# Changing a minibinder against a DksA/TraR zinc finger protein

The target is a DksA/TraR C4-type zinc finger domain-containing protein from Spirochaetota.

Target sequence: MDKKLLHQKEENIKNLIEQLRQTNEFLQKETGVIAPSVSLGRVTRMEAIGEKAINEHALSLNIQRINRLENALKRIEQGTYGLCIRCAKEIPEGRLEQVPEALLCVCCAEKKR

Starting binder sequence: SKEERKIAKEALKIVKHMSSKNIAYLYQAKKRLKEMLKEAKKKGASKRLIKFLEAMILVVDTLISIAIEEEAEDQ

Predicted starting complex, target first:
Amino acid sequence: MDKKLLHQKEENIKNLIEQLRQTNEFLQKETGVIAPSVSLGRVTRMEAIGEKAINEHALSLNIQRINRLENALKRIEQGTYGLCIRCAKEIPEGRLEQVPEALLCVCCAEKKR
Amino acid sequence: SKEERKIAKEALKIVKHMSSKNIAYLYQAKKRLKEMLKEAKKKGASKRLIKFLEAMILVVDTLISIAIEEEAEDQ
Repeated sequence: MDKKLLHQKEENIKNLIEQLRQTNEFLQKETGVIAPSVSLGRVTRMEAIGEKAINEHALSLNIQRINRLENALKRIEQGTYGLCIRCAKEIPEGRLEQVPEALLCVCCAEKKR
Repeated sequence: SKEERKIAKEALKIVKHMSSKNIAYLYQAKKRLKEMLKEAKKKGASKRLIKFLEAMILVVDTLISIAIEEEAEDQ
């Protein structure tokens, strides 16, 4: 993979990690999706509970993604980024554009081994 | 305001129904949330609503990322 392209992907990954961290800080402060406030009116007890559960799930998902993105940065430093960890073939560029943290090519992901 | 509360509730409904791993629904949800964000910014919506919509979009992106990995695994 071209050195200029790798640098661009590294910067994009770093920016995405920062966005995910800032989003989690926002969600933690709000203790849910949107807490009741003067400008938003009342939220029913059922809606408030559902919003908190959605927020906590979102926090967990974002943390898991941050961990995978940090692993991708390590692979860029090690020179293995973009290579399938199972077969060492190149991961398709389209897949890396959508999921920069991807570790498997399409074939190995389908085999589940 | 009443309008901002309505927008926030609509976004919440979109995210609430995204327990599905159907990637087409996730992309549709992202598109709708992005449209809502663009309109809110154009209308000068509160900073809190803007941040809320941005957070919901990023949650959908995370779900899309997971769905892409799982869809390739299943196929």

All structures and binding effects described here come from computer predictions, not laboratory measurements.

1. The starting binder is the first template, the best design so far. Its leucine 12 (helix 1), against the target's Glu51, changes to phenylalanine, and alanine 55 (helix 3), against target Phe26 and Leu27, to valine. The interface is predicted to weaken, so the template stays. No reliable binding arrangement emerges; either larger side chain may crowd its site.

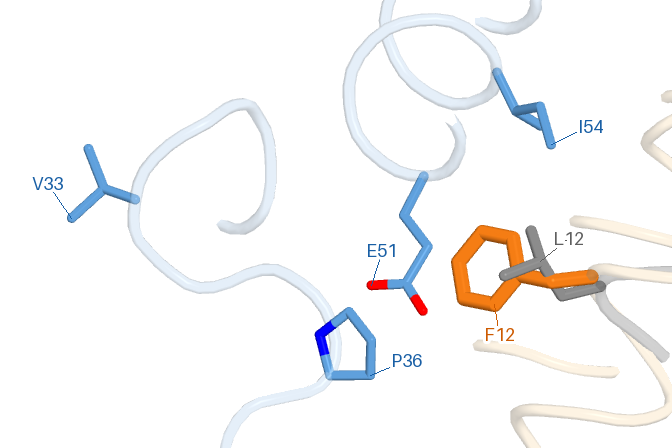
Leucine 12 to phenylalanine near target Glu51 and Ile54, with the old side chain gray, the new one orange and target residues blue. Here and below, any dashes link polar atoms that lie close in one sampled model; the description keeps to bonds found in a majority of the models.

2. In helix 3, arginine 48, salt-bridged to target Glu30, becomes tyrosine, and alanine 55 becomes glycine. Valine 59, on target Ala58, becomes isoleucine, and leucine 63, on target Leu61, asparagine. The modelled complex is about as tight as the template, which stays. Tyr48 lies against target Phe26, Glu30, Ser39 and Leu40, and Ile59 reaches target Leu27, perhaps offsetting the packing lost at 55 and 63.

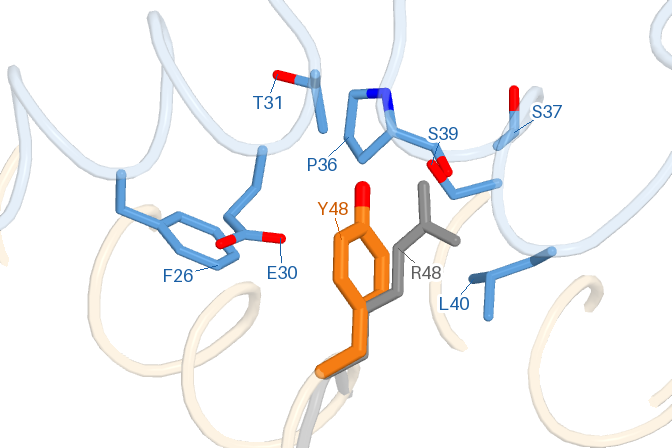
Arginine 48 to tyrosine, with target Phe26, Glu30, Ser39 and Leu40.

3. Two helix 3 residues change: phenylalanine 52, against target Phe26, to tyrosine, and isoleucine 66, against target Leu61, to arginine. In predicted binding this candidate outperforms the template and replaces it. Both residues keep their partners. Elsewhere, binder Lys9 gains a salt bridge to target Glu47, while binder Glu69 loses its bridge to target Arg95. The contacts offer no clear explanation.

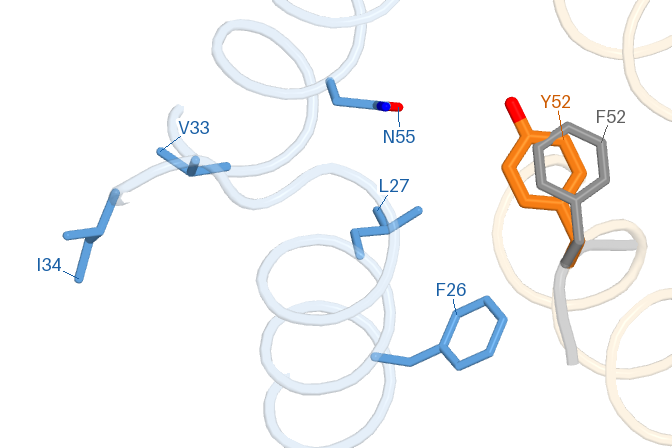
Phenylalanine 52 to tyrosine, with target Phe26, Leu27 and Asn55.

4. Lysine 16, on helix 1 beside target Ile54, changes to glutamine, and arginine 48, paired with target Glu30, to valine. For predicted binding the pair is neutral and is not kept. Gln16 still meets target Ile54, and Val48 trades the salt bridge for contact with target Leu40, suggesting that neither positive charge is essential.

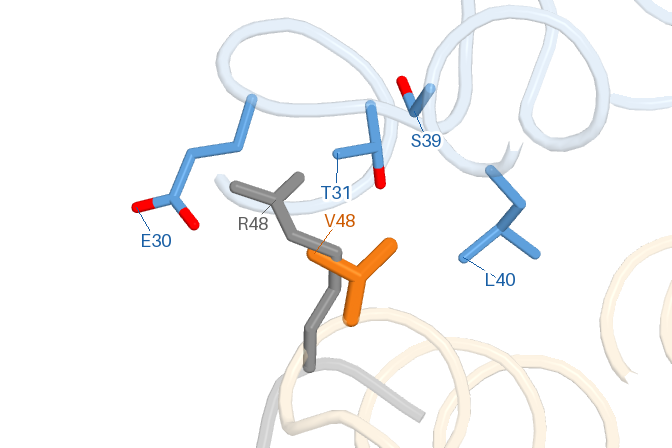
Arginine 48 to valine, with target Glu30 and Leu40.

5. Leucine 12, against target Glu51 and Ile54, becomes tryptophan, and alanine 55, against target Leu27, histidine. Leucine 58, lying on target Gln19, Leu20 and Thr23, becomes glutamine, as does aspartate 61, which grazes target Arg65. The computed interface becomes much weaker, and the template stays. Trp12 hydrogen-bonds to target Glu51 and His55 to target Thr23, but new bonds need not mean a better fit. Bulk at 12 or 55, or polarity at 58, may cost more than they return.

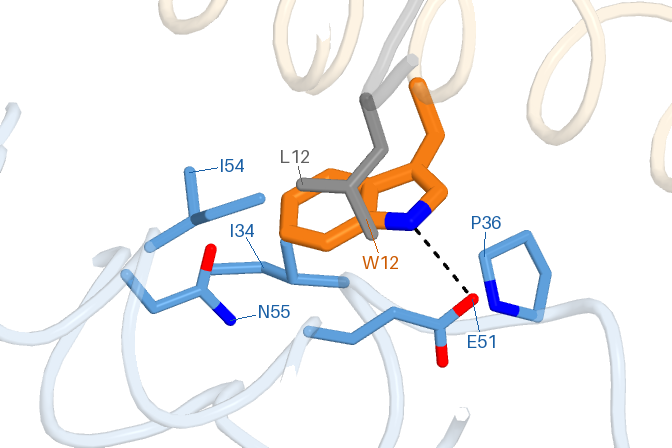
Leucine 12 to tryptophan, with target Glu51, Ile54 and Asn55.

6. Tyrosine 52, against target Phe26, returns to phenylalanine, and leucine 58 changes to asparagine. Near target Lys112, glutamate 71 becomes aspartate and aspartate 74 asparagine. This complex is predicted to hold less tightly than the template, which stays. Phe52 keeps its partner, while 71 and 74 lose their faint contacts. Asn58 exchanges its packing for a hydrogen bond to target Thr23, plausibly a poor trade on a partly nonpolar patch.

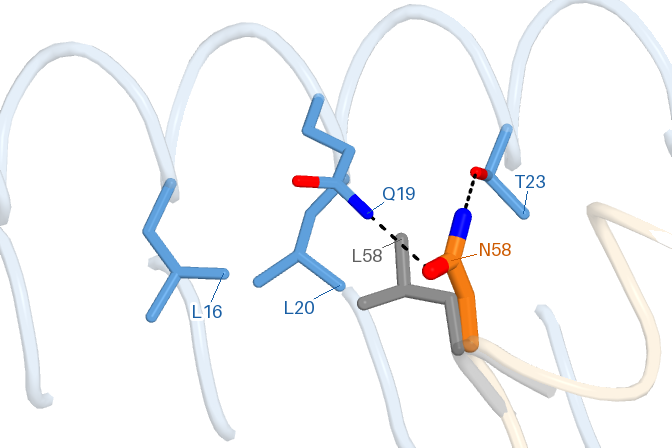
Leucine 58 to asparagine, with target Gln19, Leu20 and Thr23.

7. Lysine 16, beside target Ile54, changes to alanine, and leucine 58, on target Gln19, Leu20 and Thr23, to isoleucine. The candidate's modelled binding surpasses the template's, and both changes are carried forward. Ala16 still touches target Ile54, and Ile58 holds target Gln19 and Thr23. Binder Ala8 and Ala55 now reach target Ile34 and Phe26, respectively, so compact nonpolar side chains may let the helices settle closer.

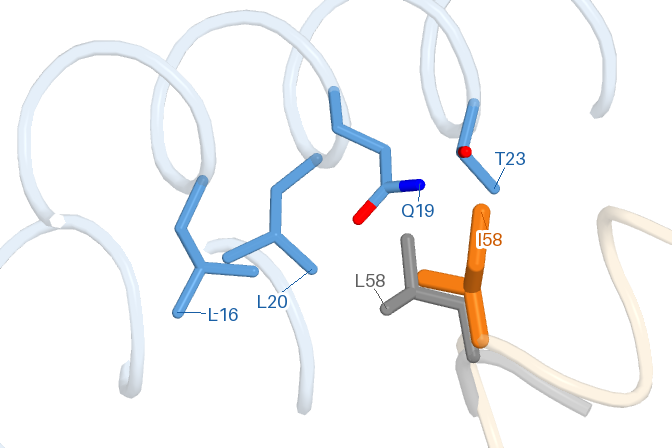
Leucine 58 to isoleucine, with target Gln19, Leu20 and Thr23.

8. Arginine 5, on helix 1 against target Pro36, becomes tryptophan, and arginine 48, bridged to target Glu30, becomes glutamate. The pair is detrimental to predicted binding and is dropped. Trp5 rests on target Ser37 and Val43, while Glu48 only brushes target Phe26. Neutral residues have been tolerated at 48, so repulsion from target Glu30 is a possible cause, as is the large ring at 5.

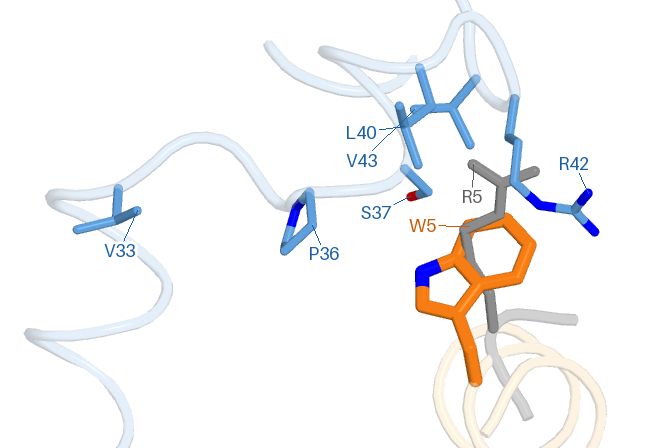
Arginine 5 to tryptophan, with target Pro36, Ser37 and Val43.

9. Leucine 12, among target Val33, Glu51 and Ile54, changes to glutamine, and isoleucine 68, on helix 3 against target Gln98 and Val99, to threonine. The predicted interface becomes neither stronger nor weaker, and the template stays. Gln12 touches target Ile34 and Ile54; Thr68 keeps target Val99 and adds a backbone hydrogen bond with target Arg95. Both sites seem to accept modest polar residues.

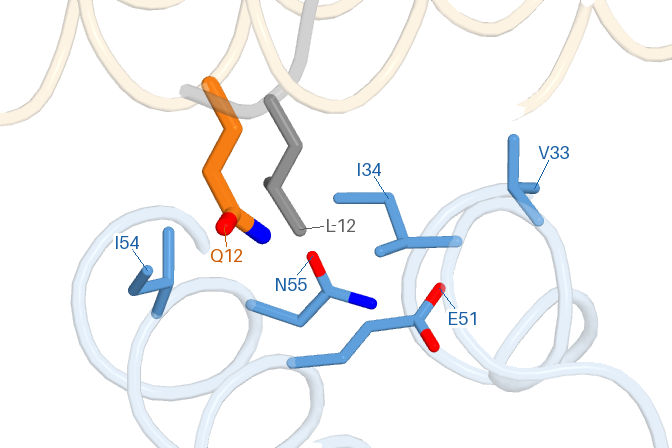
Leucine 12 to glutamine, with target Ile34, Glu51 and Ile54.

10. Aspartate 61, grazing target Arg65, becomes glutamate, and glutamate 73, in the binder's tail near target Ala109 and Lys112, becomes arginine. The computed complex is about as tight as the template, so neither is kept. Glu61 remains marginal. Arg73 meets target Glu110 but also approaches the like-charged target Arg113, and these effects may cancel.

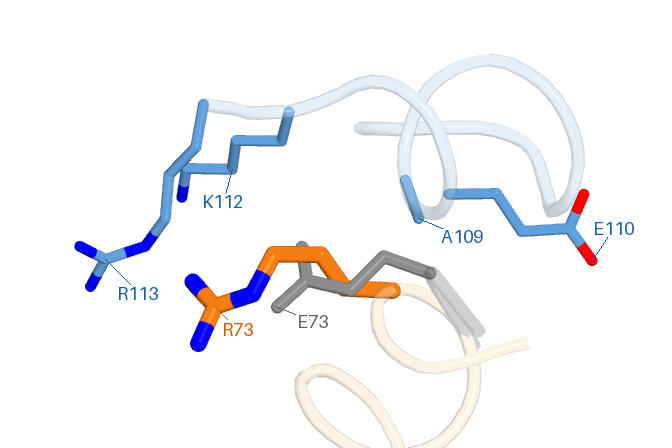
Glutamate 73 to arginine, with target Glu110, Lys112 and Arg113.

11. Tyrosine 27, on helix 2 near target Gln98, changes to asparagine, and methionine 56, against target Leu27, to phenylalanine. Threonine 62, which lies on target Leu61 and Arg65 and hydrogen-bonds to target Asn62, becomes glutamate. Alanine 72, lightly touching the target's C-terminal region, becomes glycine. Predicted binding falls far below that of the template, which stays. The binder shifts, and Phe56 leaves target Leu27. Glu62 forms salt bridges to target Arg65 and Arg68, but loses the hydrogen bond and nears the like-charged target Glu101. It may be too long for this central site.

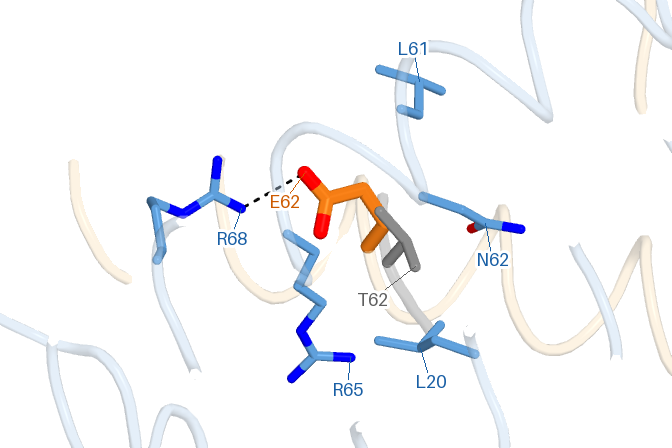
Threonine 62 to glutamate, with target Leu61, Asn62, Arg65 and Arg68.

12. Arginine 5, against target Pro36, becomes phenylalanine, and alanine 8, against target Ile34, isoleucine. Threonine 62 and alanine 72 both become arginine. The set is strongly detrimental to modelled binding and is dropped. Phe5 and Ile8 make little or no contact, while Arg72 meets target Glu110. Arg62 lacks threonine's hydrogen bond and sits near the positive target Arg68. Both charges at 62 have now accompanied large losses, hinting that shape matters.

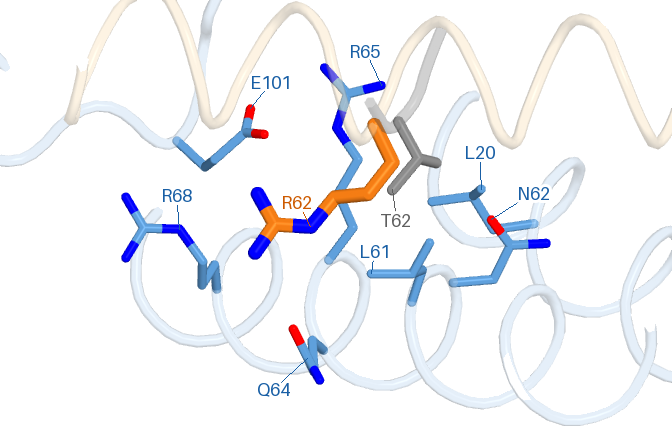
Threonine 62 to arginine, with target Asn62, Arg65 and Arg68.

13. Leucine 49, on helix 3 grazing target Ile34, changes to asparagine, and tyrosine 52, against target Phe26, to lysine. The interface is predicted to stay about as strong, and the template remains. Asn49 makes no lasting contact, while Lys52 keeps target Phe26 and forms a salt bridge to target Glu51. The binder shifts and helix 1 loses some packing, perhaps balancing that gain.

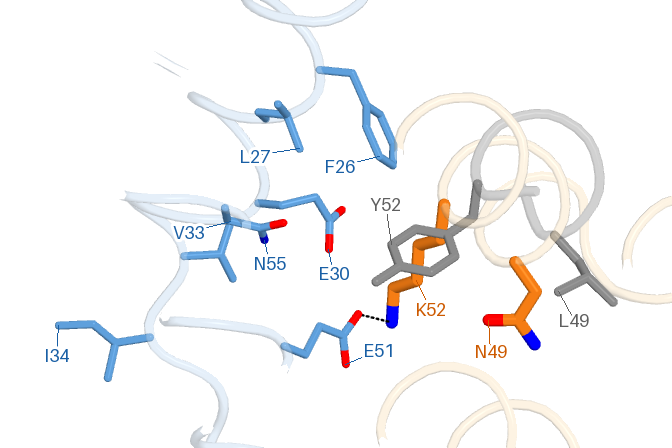
Tyrosine 52 to lysine and leucine 49 to asparagine, with target Phe26, Ile34 and Glu51.

14. Glutamate 4, near target Ile34, becomes lysine, and arginine 48, paired with target Glu30, threonine. Threonine 62 becomes asparagine, and glutamate 73, near target Lys112, isoleucine. The predicted complex is far looser than the template, which stays. Lys4 and Ile73 make no lasting contact, and Thr48 meets target Phe26. Asn62 hydrogen-bonds to target Asn62 and Arg65 but leaves target Leu61. Threonine's small branched shape may be hard to replace, although it never changes alone.

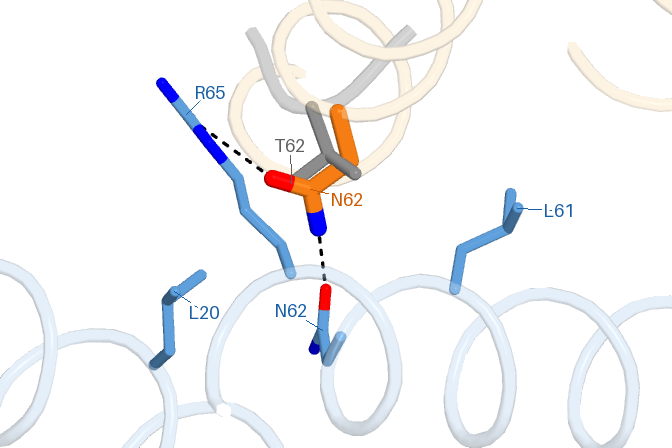
Threonine 62 to asparagine, with target Leu61, Asn62 and Arg65.

15. Tyrosine 52, against target Phe26, changes to glutamate, and leucine 63, against target Leu61, to phenylalanine. In computed binding the candidate underperforms the template and is dropped. Glu52 touches target Phe26 and Val33, and Phe63 adds target His57, but the binder shifts and helix 1 loses contact with target Ile34 and Ile54. Negative charge may suit this region poorly, or the larger ring may displace the binder.

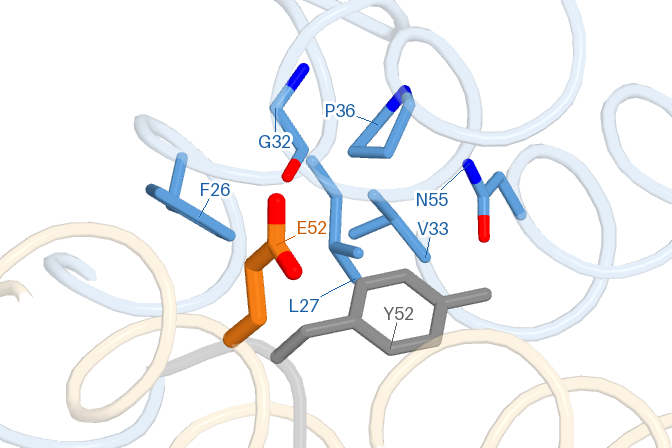
Tyrosine 52 to glutamate, with target Phe26, Val33 and Asn55.

16. In helix 3, serine 65, hydrogen-bonded to target Arg65 and Glu101, becomes alanine, and isoleucine 68, on target Gln98 and Val99, becomes leucine. The predicted effect on binding is neutral, so the template stays. Leu68 keeps the same partners, and Ala65 rests on target Val99. Nonpolar contact appears to compensate for serine's hydrogen bonds.

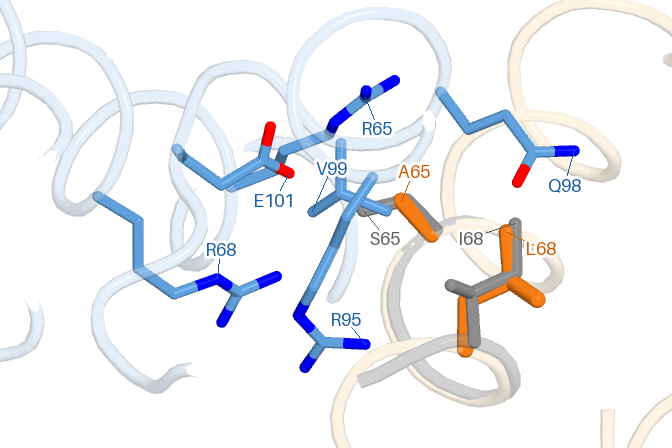
Serine 65 to alanine and isoleucine 68 to leucine, with target Arg65, Gln98, Val99 and Glu101.

17. Glutamate 69, late in helix 3, changes to alanine, and alanine 72 to glycine. Both only skim the target, around its Arg95 and Ala109. The modelled interface becomes stronger, and this candidate becomes the template. Ala69 makes a backbone hydrogen bond with target Arg95, while Gly72 has no lasting contact. Trimming a loosely engaged glutamate may let the helix end approach more closely.

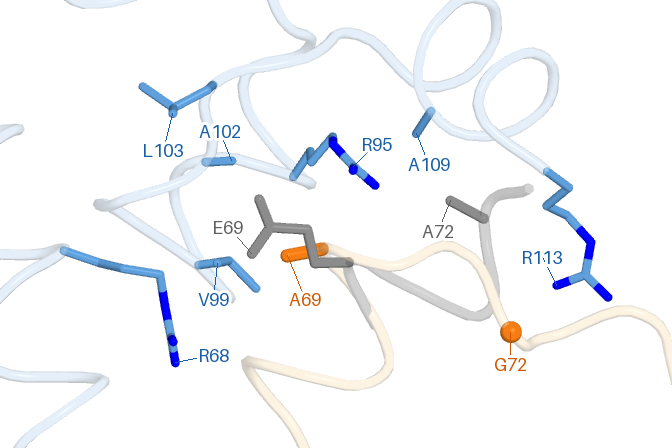
Glutamate 69 to alanine and alanine 72 to glycine, with target Arg95, Ala102 and Ala109.

18. Arginine 5, now bonded to the backbone of target Ile34 and salt-bridged to target Glu51, becomes histidine. Serine 65, bonded to target Arg65 and Glu101, becomes alanine. Glutamate 70, near target Arg113, becomes aspartate, and glutamate 71, which makes a backbone hydrogen bond with that arginine, histidine. This complex is predicted to be tighter and becomes the template. His5 touches target Ser37, Ala65 meets target Val99, and His71 grazes target Glu110. Asp70 forms a salt bridge to target Lys112, a possible source of the gain, though no change is isolated.

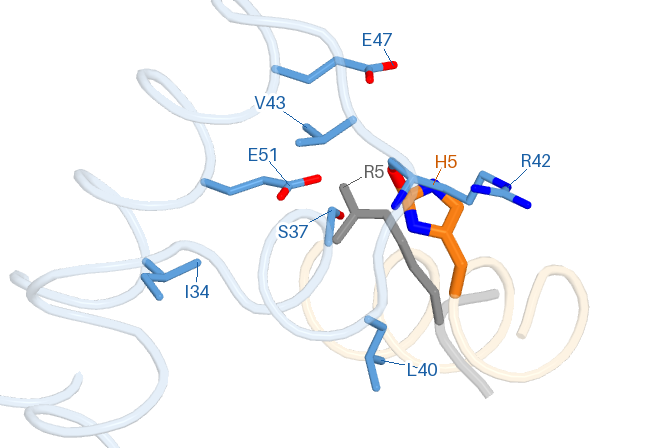
Arginine 5 to histidine, with target Ile34, Ser37 and Glu51.

19. In helix 1, alanine 8, now without a partner, changes to arginine; lysine 9, bridged to target Glu47, to methionine; and leucine 12, against target Glu51 and Ile54, to asparagine. Arginine 48, bridged to target Glu30, becomes isoleucine. Predicted binding exceeds the template's, and all are kept. Arg8 forms salt bridges to target Glu30 and Glu51, while Ile48 makes only light contact. Asn12 hydrogen-bonds to target Glu51, Met9 lies along target Glu47, and binder His5 now hydrogen-bonds to that glutamate. Helix 1 seems better matched to this acidic surface.

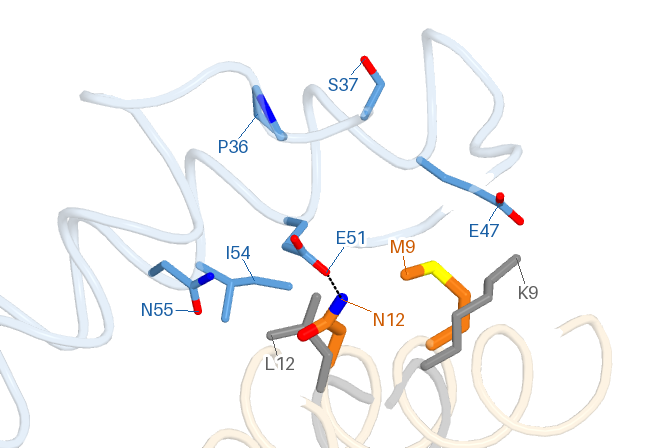
Leucine 12 to asparagine and lysine 9 to methionine, with target Glu47, Glu51 and Ile54.

This last candidate is the best overall, with a confidently modelled interface and predicted binding far stronger than the starting binder's.

Final binder sequence: SKEEHKIRMEANKIVAHMSSKNIAYLYQAKKRLKEMLKEAKKKGASKILIKYLEAMIIVVDTLIARAIADHGEDQ

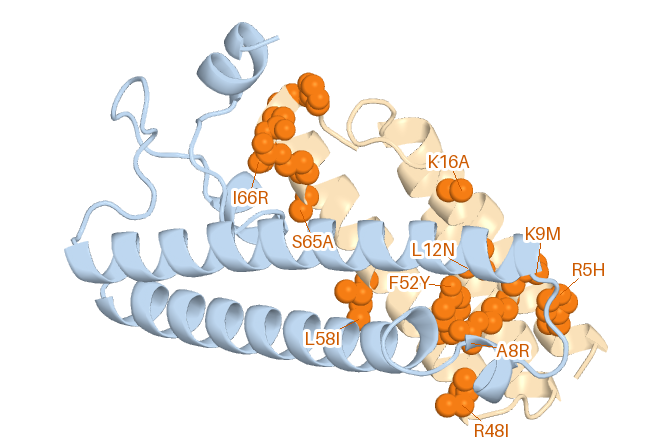
The final complex, with the target pale blue, the binder pale orange and side chains that differ from the start as orange spheres.

The predictions favor a binder that lays helix 3 closely along the target, though grouped changes leave each preference an inference. Binder Tyr52, Ala55 and Met56 cover target Phe26 and Leu27, Ile58 meets target Gln19 and Thr23, and Val59 and Leu63 cover target Ala58 and Leu61. Position 55 appears to need a small side chain and 58 a nonpolar one. Threonine is favored at 62, where it combines packing with a hydrogen bond to target Asn62. Toward the helix end, alanines at 65 and 69 and isoleucine at 68 suit the surface around target Arg95 and Val99.

On helix 1, the predictions favor hydrogen-bond donors and positive charge facing target Glu30, Glu47 and Glu51, supplied by binder His5, Arg8 and Asn12. Small nonpolar residues at 15 and 16 fit against target Ile54. Position 48 can give up its positive charge.

The predictions disfavor candidates with large aromatic rings at binder positions 5 or 12, extra bulk at 55, polar amides at 58, glutamate at 48 or 52, or any of the tested replacements for Thr62. An added salt bridge or hydrogen bond seems to help only when the surrounding fit survives.